Changing a minibinder against an extensin-like domain

The target is the extensin-like C-terminal domain-containing protein from Sphingomonadales, possibly a single domain of it: MPWTPLALAAPIGPFTTRKIDALADDTPFCHALLEEAAISYSPLPPVTAGPQCGYDNGVTLTRDQPQAIAYSPAAKTSCPMAVSLVLWENQIVKAAAARHLGSTVASISTYGSYSCRRIGGGQTGNYSEHATANAIDIAAFRLADGRTVSVAGHWNADDERSRFLREVRDGACTLFATTLSPDYNEAHADHLHFDQASRGGSQFCQ

The starting binder is: MKYNPEYSLEDFYKYRWLFQLWLEEKYPDYFEEAADEFFADDYQDEDFFLDNNPAFQLFKKFKKEEGL

Predicted complex (target, then binder):
Amino acid sequence: MPWTPLALAAPIGPFTTRKIDALADDTPFCHALLEEAAISYSPLPPVTAGPQCGYDNGVTLTRDQPQAIAYSPAAKTSCPMAVSLVLWENQIVKAAAARHLGSTVASISTYGSYSCRRIGGGQTGNYSEHATANAIDIAAFRLADGRTVSVAGHWNADDERSRFLREVRDGACTLFATTLSPDYNEAHADHLHFDQASRGGSQFCQ
Amino acid sequence: MKYNPEYSLEDFYKYRWLFQLWLEEKYPDYFEEAADEFFADDYQDEDFFLDNNPAFQLFKKFKKEEGL
């Protein structure tokens, strides 16, 4: 329902991305969502690194509960990214792991969130959503049974590992403004990129 | 900088996953506190890799220890 507030316990719906987009302008409400869902988190100190880099709405998910999926390294993202990651973990990743892998996910390995860089890393062009901690790069999933499923190694394995990876990518498209995968280009051959670029809830997914 | 064959972006991306596993095991504090900027996918500039990243010495050490 478009008029109801976002709730982390509610199923993902057609208005979820618009409600998440609105969190960029309401950090107190974003924190309240995490608290209402009993998610362990800590606000991060503001970072100021010029007009195009930094953040004042950063959080880290502290993952103190035994069944929480840990991030390695710890996820340090904007609060809207953290909300989206919680929804993705609980409503997409856990179900996909049970369906395709027959195990639970113990941790998610990342290639990071905050980087004061332009798209493509050069001296010109638009700054990346990583420049405001509003993005994350997912590299691999470590399972409770000891297996590791990596984007680099298994995206094209044509087995249950590739089916898992593609399902969690597809599910991310219902939650993030931008979802990029190895299907998008060679620069994404070893990770999934998620961001919450402010486009009113419109999604780009490849 | 890009004329040093041991230390290129191509070489970093070839070994990035293994380097991350090695860092997590050998240098867990650096991995948790400081490694994010080195691994971000928007980096395309070899000068960043060579000139401005303390992780460069750790990547050299990783390759030497792993025989790469």

Every structure and binding effect described here is computed, and none is measured.

We begin with three changes to the binder: phenylalanine 31 to alanine and glutamate 37 to glutamine in the second helix, and aspartate 41 to serine in the following loop. The modeling suggests that they loosen binding. Neither sequence settles into a reliable position on the target, so contacts cannot tell us why. The starting binder remains our template, the best design so far.

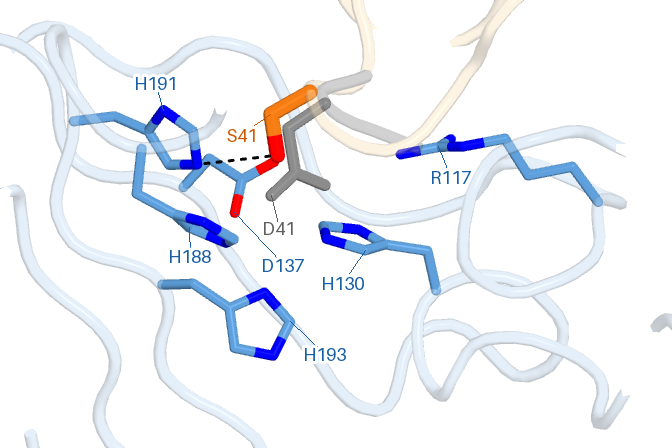
Aspartate 41 to serine near target Arg117, His130 and His188, with the old side chain gray, the new one orange and target residues blue. Dashes in these pictures mark polar contacts in a single prediction; only those that persist from model to model count as bonds in the text.

Now take glutamine 20 to arginine in the first helix, aspartate 36 to serine in the second, and phenylalanine 39 to leucine in the loop. This variant should bind more tightly than the template, and a well-defined complex appears. The binder's Arg20 hydrogen-bonds to target Ser72 and to the backbone of Ser72 and Thr110, while lying against Ser109 and Tyr111. Its Ser36 rests on target Gly112 and bonds to the backbone of Tyr114, and its Leu39 meets Tyr111. Arginine's reach and hydrogen-bond donors plausibly suit these exposed strands, but we cannot divide the credit. This becomes the template.

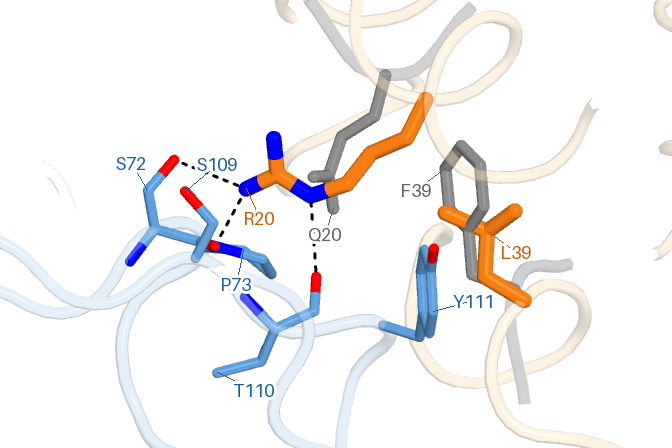
Glutamine 20 to arginine and phenylalanine 39 to leucine, with target Ser72, Thr110 and Tyr111.

Following leucine 39 to valine and alanine 40 to glutamate, both in the loop, the predicted complex is less stable, and the binder's placement becomes uncertain. Valine may be too short to reach target Tyr111 as leucine does. Ala40 grazes target Asp137 and its neighbors, so glutamate could also bring like charges together. We keep neither change.

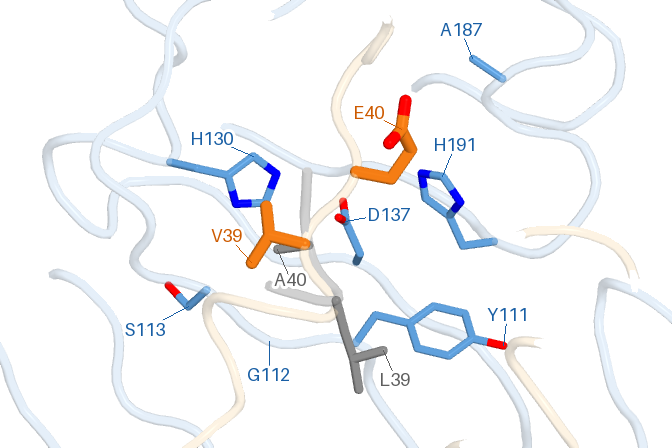
Leucine 39 to valine and alanine 40 to glutamate, with target Tyr111, His130 and Asp137.

Assuming the binder acquires arginine 16 to isoleucine, arginine 20 to leucine and phenylalanine 31 to threonine, we expect a far less stable complex. No dependable binding position survives. In the template, Arg16 in the first helix lies against target Tyr111 and forms a salt bridge with Asp190, while Phe31 rests on target Pro73. Hydrocarbon side chains can supply neither that salt bridge nor Arg20's hydrogen bonds, which probably contributes. The template stays.

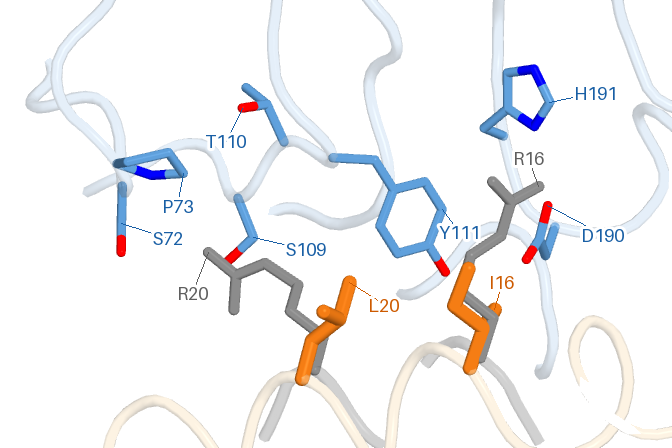
Arginine 20 to leucine and arginine 16 to isoleucine, laid onto the template complex by target Ser72, Tyr111 and Asp190.

Swap in histidine for both glutamate 24 and alanine 40, and the binder is predicted to end up much weaker, with no clear place to sit. Glu24, in the first helix, loses its hydrogen bond to target Ser72. At position 40, a rigid ring may fit poorly among target Tyr111, Ser115 and His130. Either could be responsible, and both are dropped.

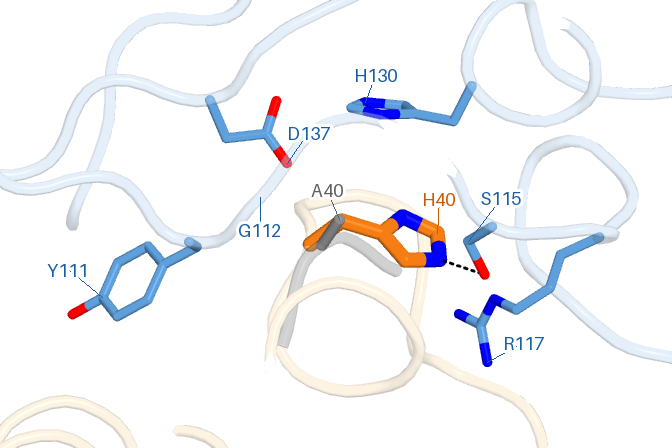
Alanine 40 to histidine, with target Tyr111, Ser115, His130 and Asp137.

With tryptophan 17 to isoleucine, serine 36 to phenylalanine and glutamine 44 to histidine, predicted binding worsens sharply, and the model cannot place the binder reliably. The template's Trp17, in the first helix, spreads across target Ser109, Ala139, Ala140 and Ser150, a patch that isoleucine probably cannot cover. Phenylalanine may crowd target Gly112, where Ser36 fits closely. The loop's Gln44 touches target Gly120 and bonds to it backbone to backbone, so its side chain's role is less clear. We return to the template.

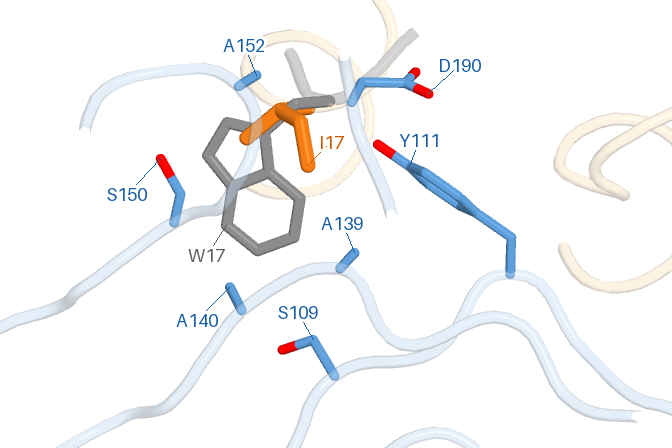
Tryptophan 17 to isoleucine, with target Ser109, Ala139, Ala140 and Ser150.

The modeling suggests that arginine 20 to glycine, phenylalanine 31 to methionine and glutamate 32 to leucine together loosen binding greatly, leaving no settled complex. Phe31 and Glu32 sit by target Pro73, with Glu32 only brushing it and Ala74. Glycine is the likelier culprit, since it removes Arg20's side-chain bonds and tends to destabilize helices. None of these carries forward.

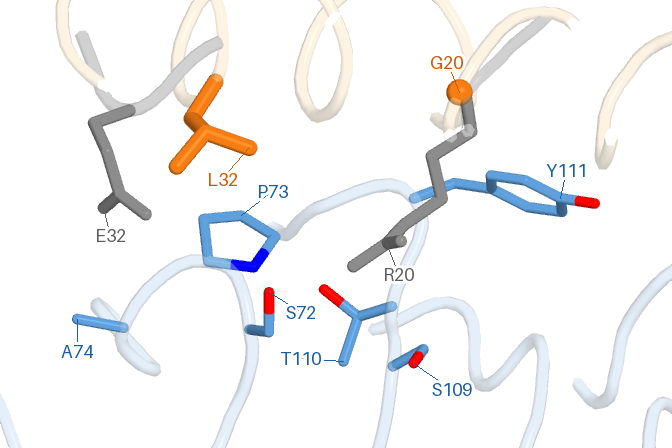
Arginine 20 to glycine and glutamate 32 to leucine, laid onto the template complex by target Ser72, Pro73 and Thr110.

The design with arginine 16 to glutamine and aspartate 42 to serine should bind far less tightly than the template. Again its placement is uncertain. Asp42, in the loop, only skims target Gly120, Gly121, Ala187 and His188, so suspicion falls on position 16. Glutamine can hydrogen-bond, but it has no charge to pair with target Asp190. The template stands.

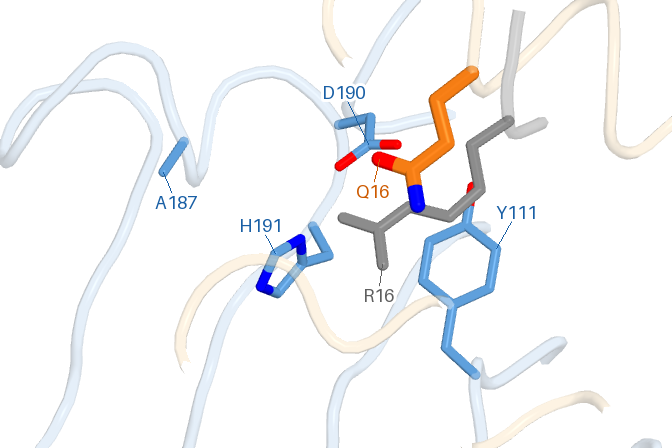
Arginine 16 to glutamine, with target Tyr111 and Asp190.

Following arginine 16 to asparagine, alanine 35 to phenylalanine and glutamine 44 to lysine, the computed complex is much less stable and loses its defined arrangement. Asparagine is short and neutral, an unlikely partner for target Asp190. Ala35, in the second helix, has no lasting target contact, and Gln44 bonds through its backbone, so the effects of those changes are hard to read. We set this design aside.

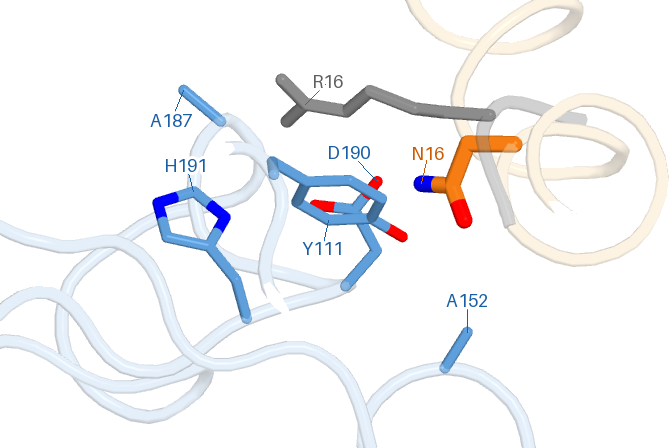
Arginine 16 to asparagine, laid onto the template complex by target Tyr111 and Asp190.

Assuming the binder takes arginine 16 to lysine, phenylalanine 31 to isoleucine and aspartate 42 to serine, the prediction is a less stable complex. The setback is milder than with glutamine or asparagine, though the binder still finds no firm position. Lysine's charge may help, without replacing arginine's flat, branched tip against target Tyr111 and Asp190. The accompanying changes blur that comparison, and we keep the template.

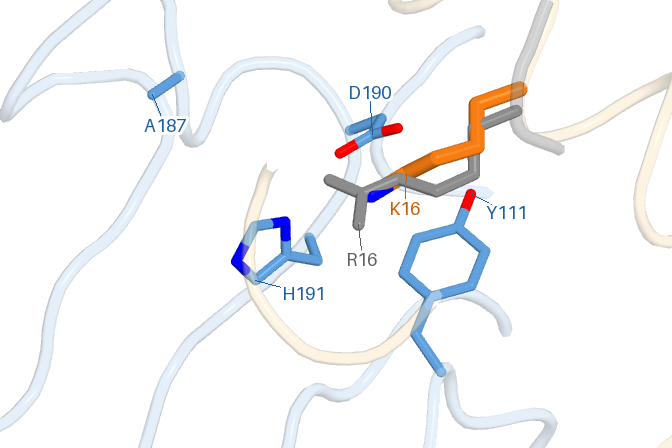
Arginine 16 to lysine, with target Tyr111 and Asp190.

Swap phenylalanine 31 to leucine on its own, and we get a stronger binder in the model. Phe31 rests on target Pro73, whereas Leu31 only brushes Pro73 and Ser72. Elsewhere, the binder's Trp17 gains contact with target Tyr111 and Ala152, and Asp41 trades contact with Arg117 for a hydrogen bond to His188. Glu24's bond to target Ser72 and Gln44's to Gly120 disappear. Perhaps leucine lets the helices settle differently, although other replacements for the ring appeared only in losing combinations. This is our new template.

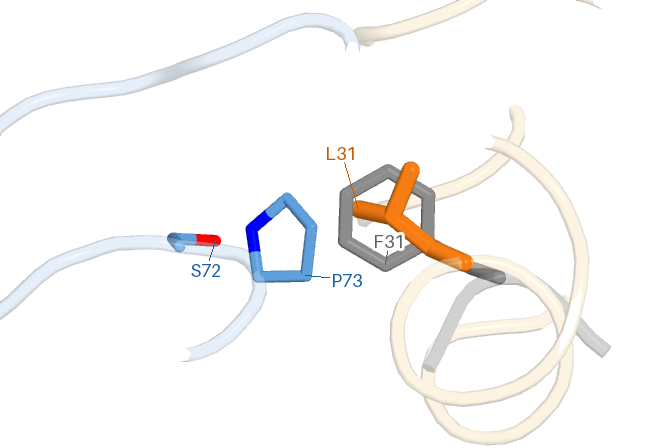
Phenylalanine 31 to leucine, with target Ser72 and Pro73.

With leucine 18 to proline in the first helix and alanine 34 to histidine in the second, predicted binding improves. Neither position holds a lasting contact with the target before or after, so the contacts offer no explanation. Proline usually disrupts helices, which makes this a poor basis for a general rule. Both changes enter the template.

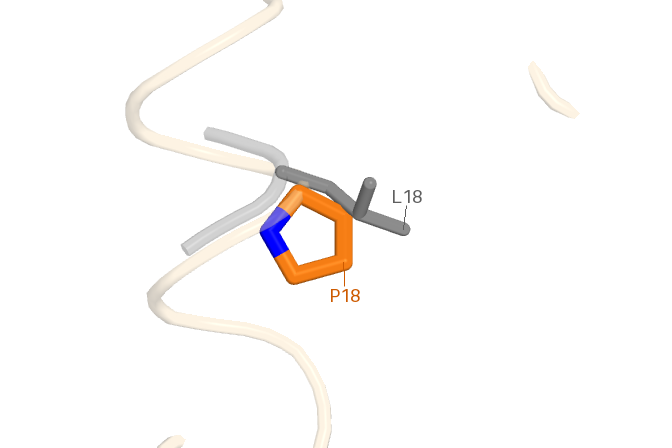
Leucine 18 to proline, with no target residue close enough to draw.

The modeled complex suggests that alanine 40 to asparagine, aspartate 41 to methionine and glutamine 44 to leucine, all in the loop, tighten binding. Ala40 offers a backbone bond to target Tyr111. Asn40 hydrogen-bonds to the backbone of Tyr111 and Ser113 and to Ser115 and Arg117, while nestling against Tyr111 and His130. A compact, neutral amide seems to suit this polar site better than glutamate or histidine, though none is tested alone.

Met41 grazes target Arg117, as aspartate did. Leu44 merely brushes target Gly121, giving up the Gly120 contacts, including a backbone bond that had reappeared in the template. The binder's Asp45 gains a salt bridge with target Arg117, while Trp17 loses its hold on Tyr111 and Ser36 a backbone bond to Ser115. All three changes carry forward.

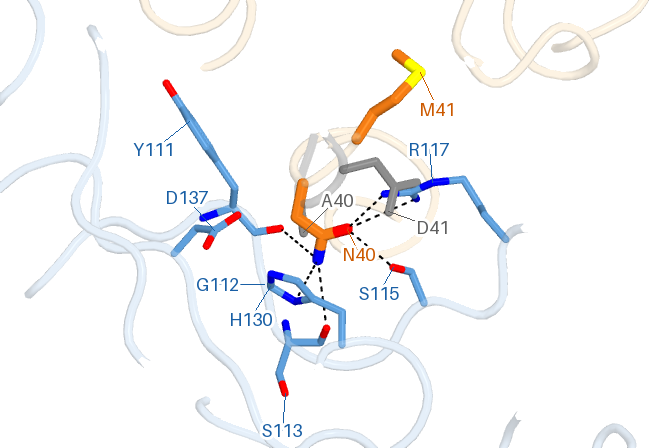
Alanine 40 to asparagine and aspartate 41 to methionine, with target Tyr111, Ser115, Arg117 and His130.

The tryptophan 17 to isoleucine variant should bind far less tightly than the template. The binder shifts to a different position, with Ile17 against target Ala189 and Asp190, away from the patch that tryptophan covers between Ser109 and Ala152. Because this change comes alone, we can reasonably infer that the broad ring anchors the binder. Trp17 stays.

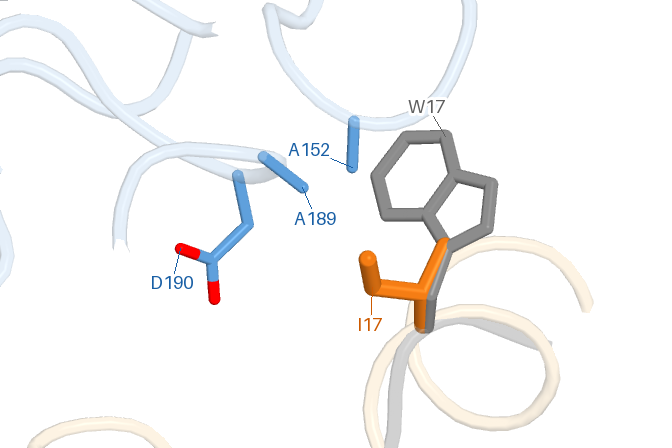
Tryptophan 17 to isoleucine, with the two binders overlaid by target Ala152, Ala189 and Asp190.

Following arginine 16 to histidine and leucine 44 to threonine, the predicted complex is far less stable and no longer well defined. Leu44 has little contact to lose. Arg16, however, now bonds to the backbone of target Ala187 as well as engaging Tyr111 and Asp190. Histidine, shorter and mostly neutral, probably cannot do the same. The template is retained.

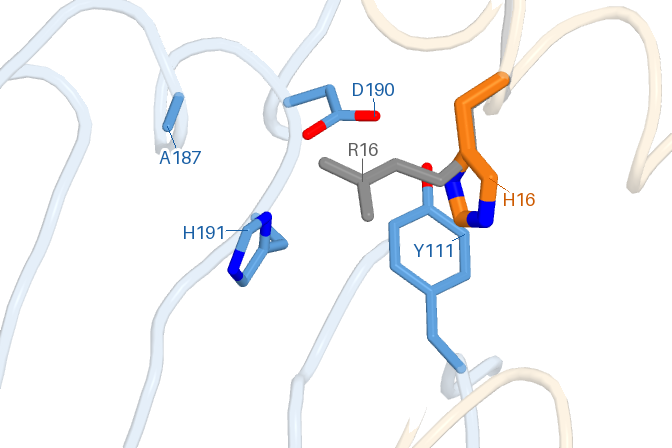
Arginine 16 to histidine, laid onto the template complex by target Tyr111, Ala187 and Asp190.

The best design overall is therefore the one that introduces Asn40, Met41 and Leu44, and it keeps Arg20, Ser36, Leu39, Leu31, Pro18 and His34 from earlier. It is predicted to bind far better than the start, through a well-defined interface. Its sequence is: MKYNPEYSLEDFYKYRWPFRLWLEEKYPDYLEEHASEFLNMDYLDEDFFLDNNPAFQLFKKFKKEEGL

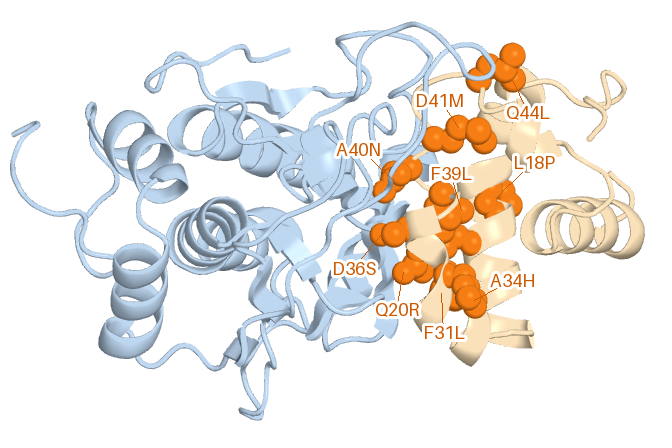
The whole final complex, with the target pale blue, the binder pale orange and side chains that differ from the start as orange spheres.

So what does this target want? On the binder's first helix, the predictions favor a broad aromatic ring at 17, covering the target's small residues around Ala139 and Ala140. They favor arginine at 16 for target Asp190 and at 20 for Ser72 and Thr110, with Glu24 pairing with target Arg142. Further along, they favor leucine at 31, a small polar residue at 36, leucine at 39 against target Tyr111, a neutral amide at 40, and an acid at 45 for target Arg117.

The predictions argue against shrinking Trp17, replacing either arginine, putting bulk at 36, or putting an acid or a ring at 40. Only the preferences at 17 and 31 rest on single changes, so the rest are best held as inferences.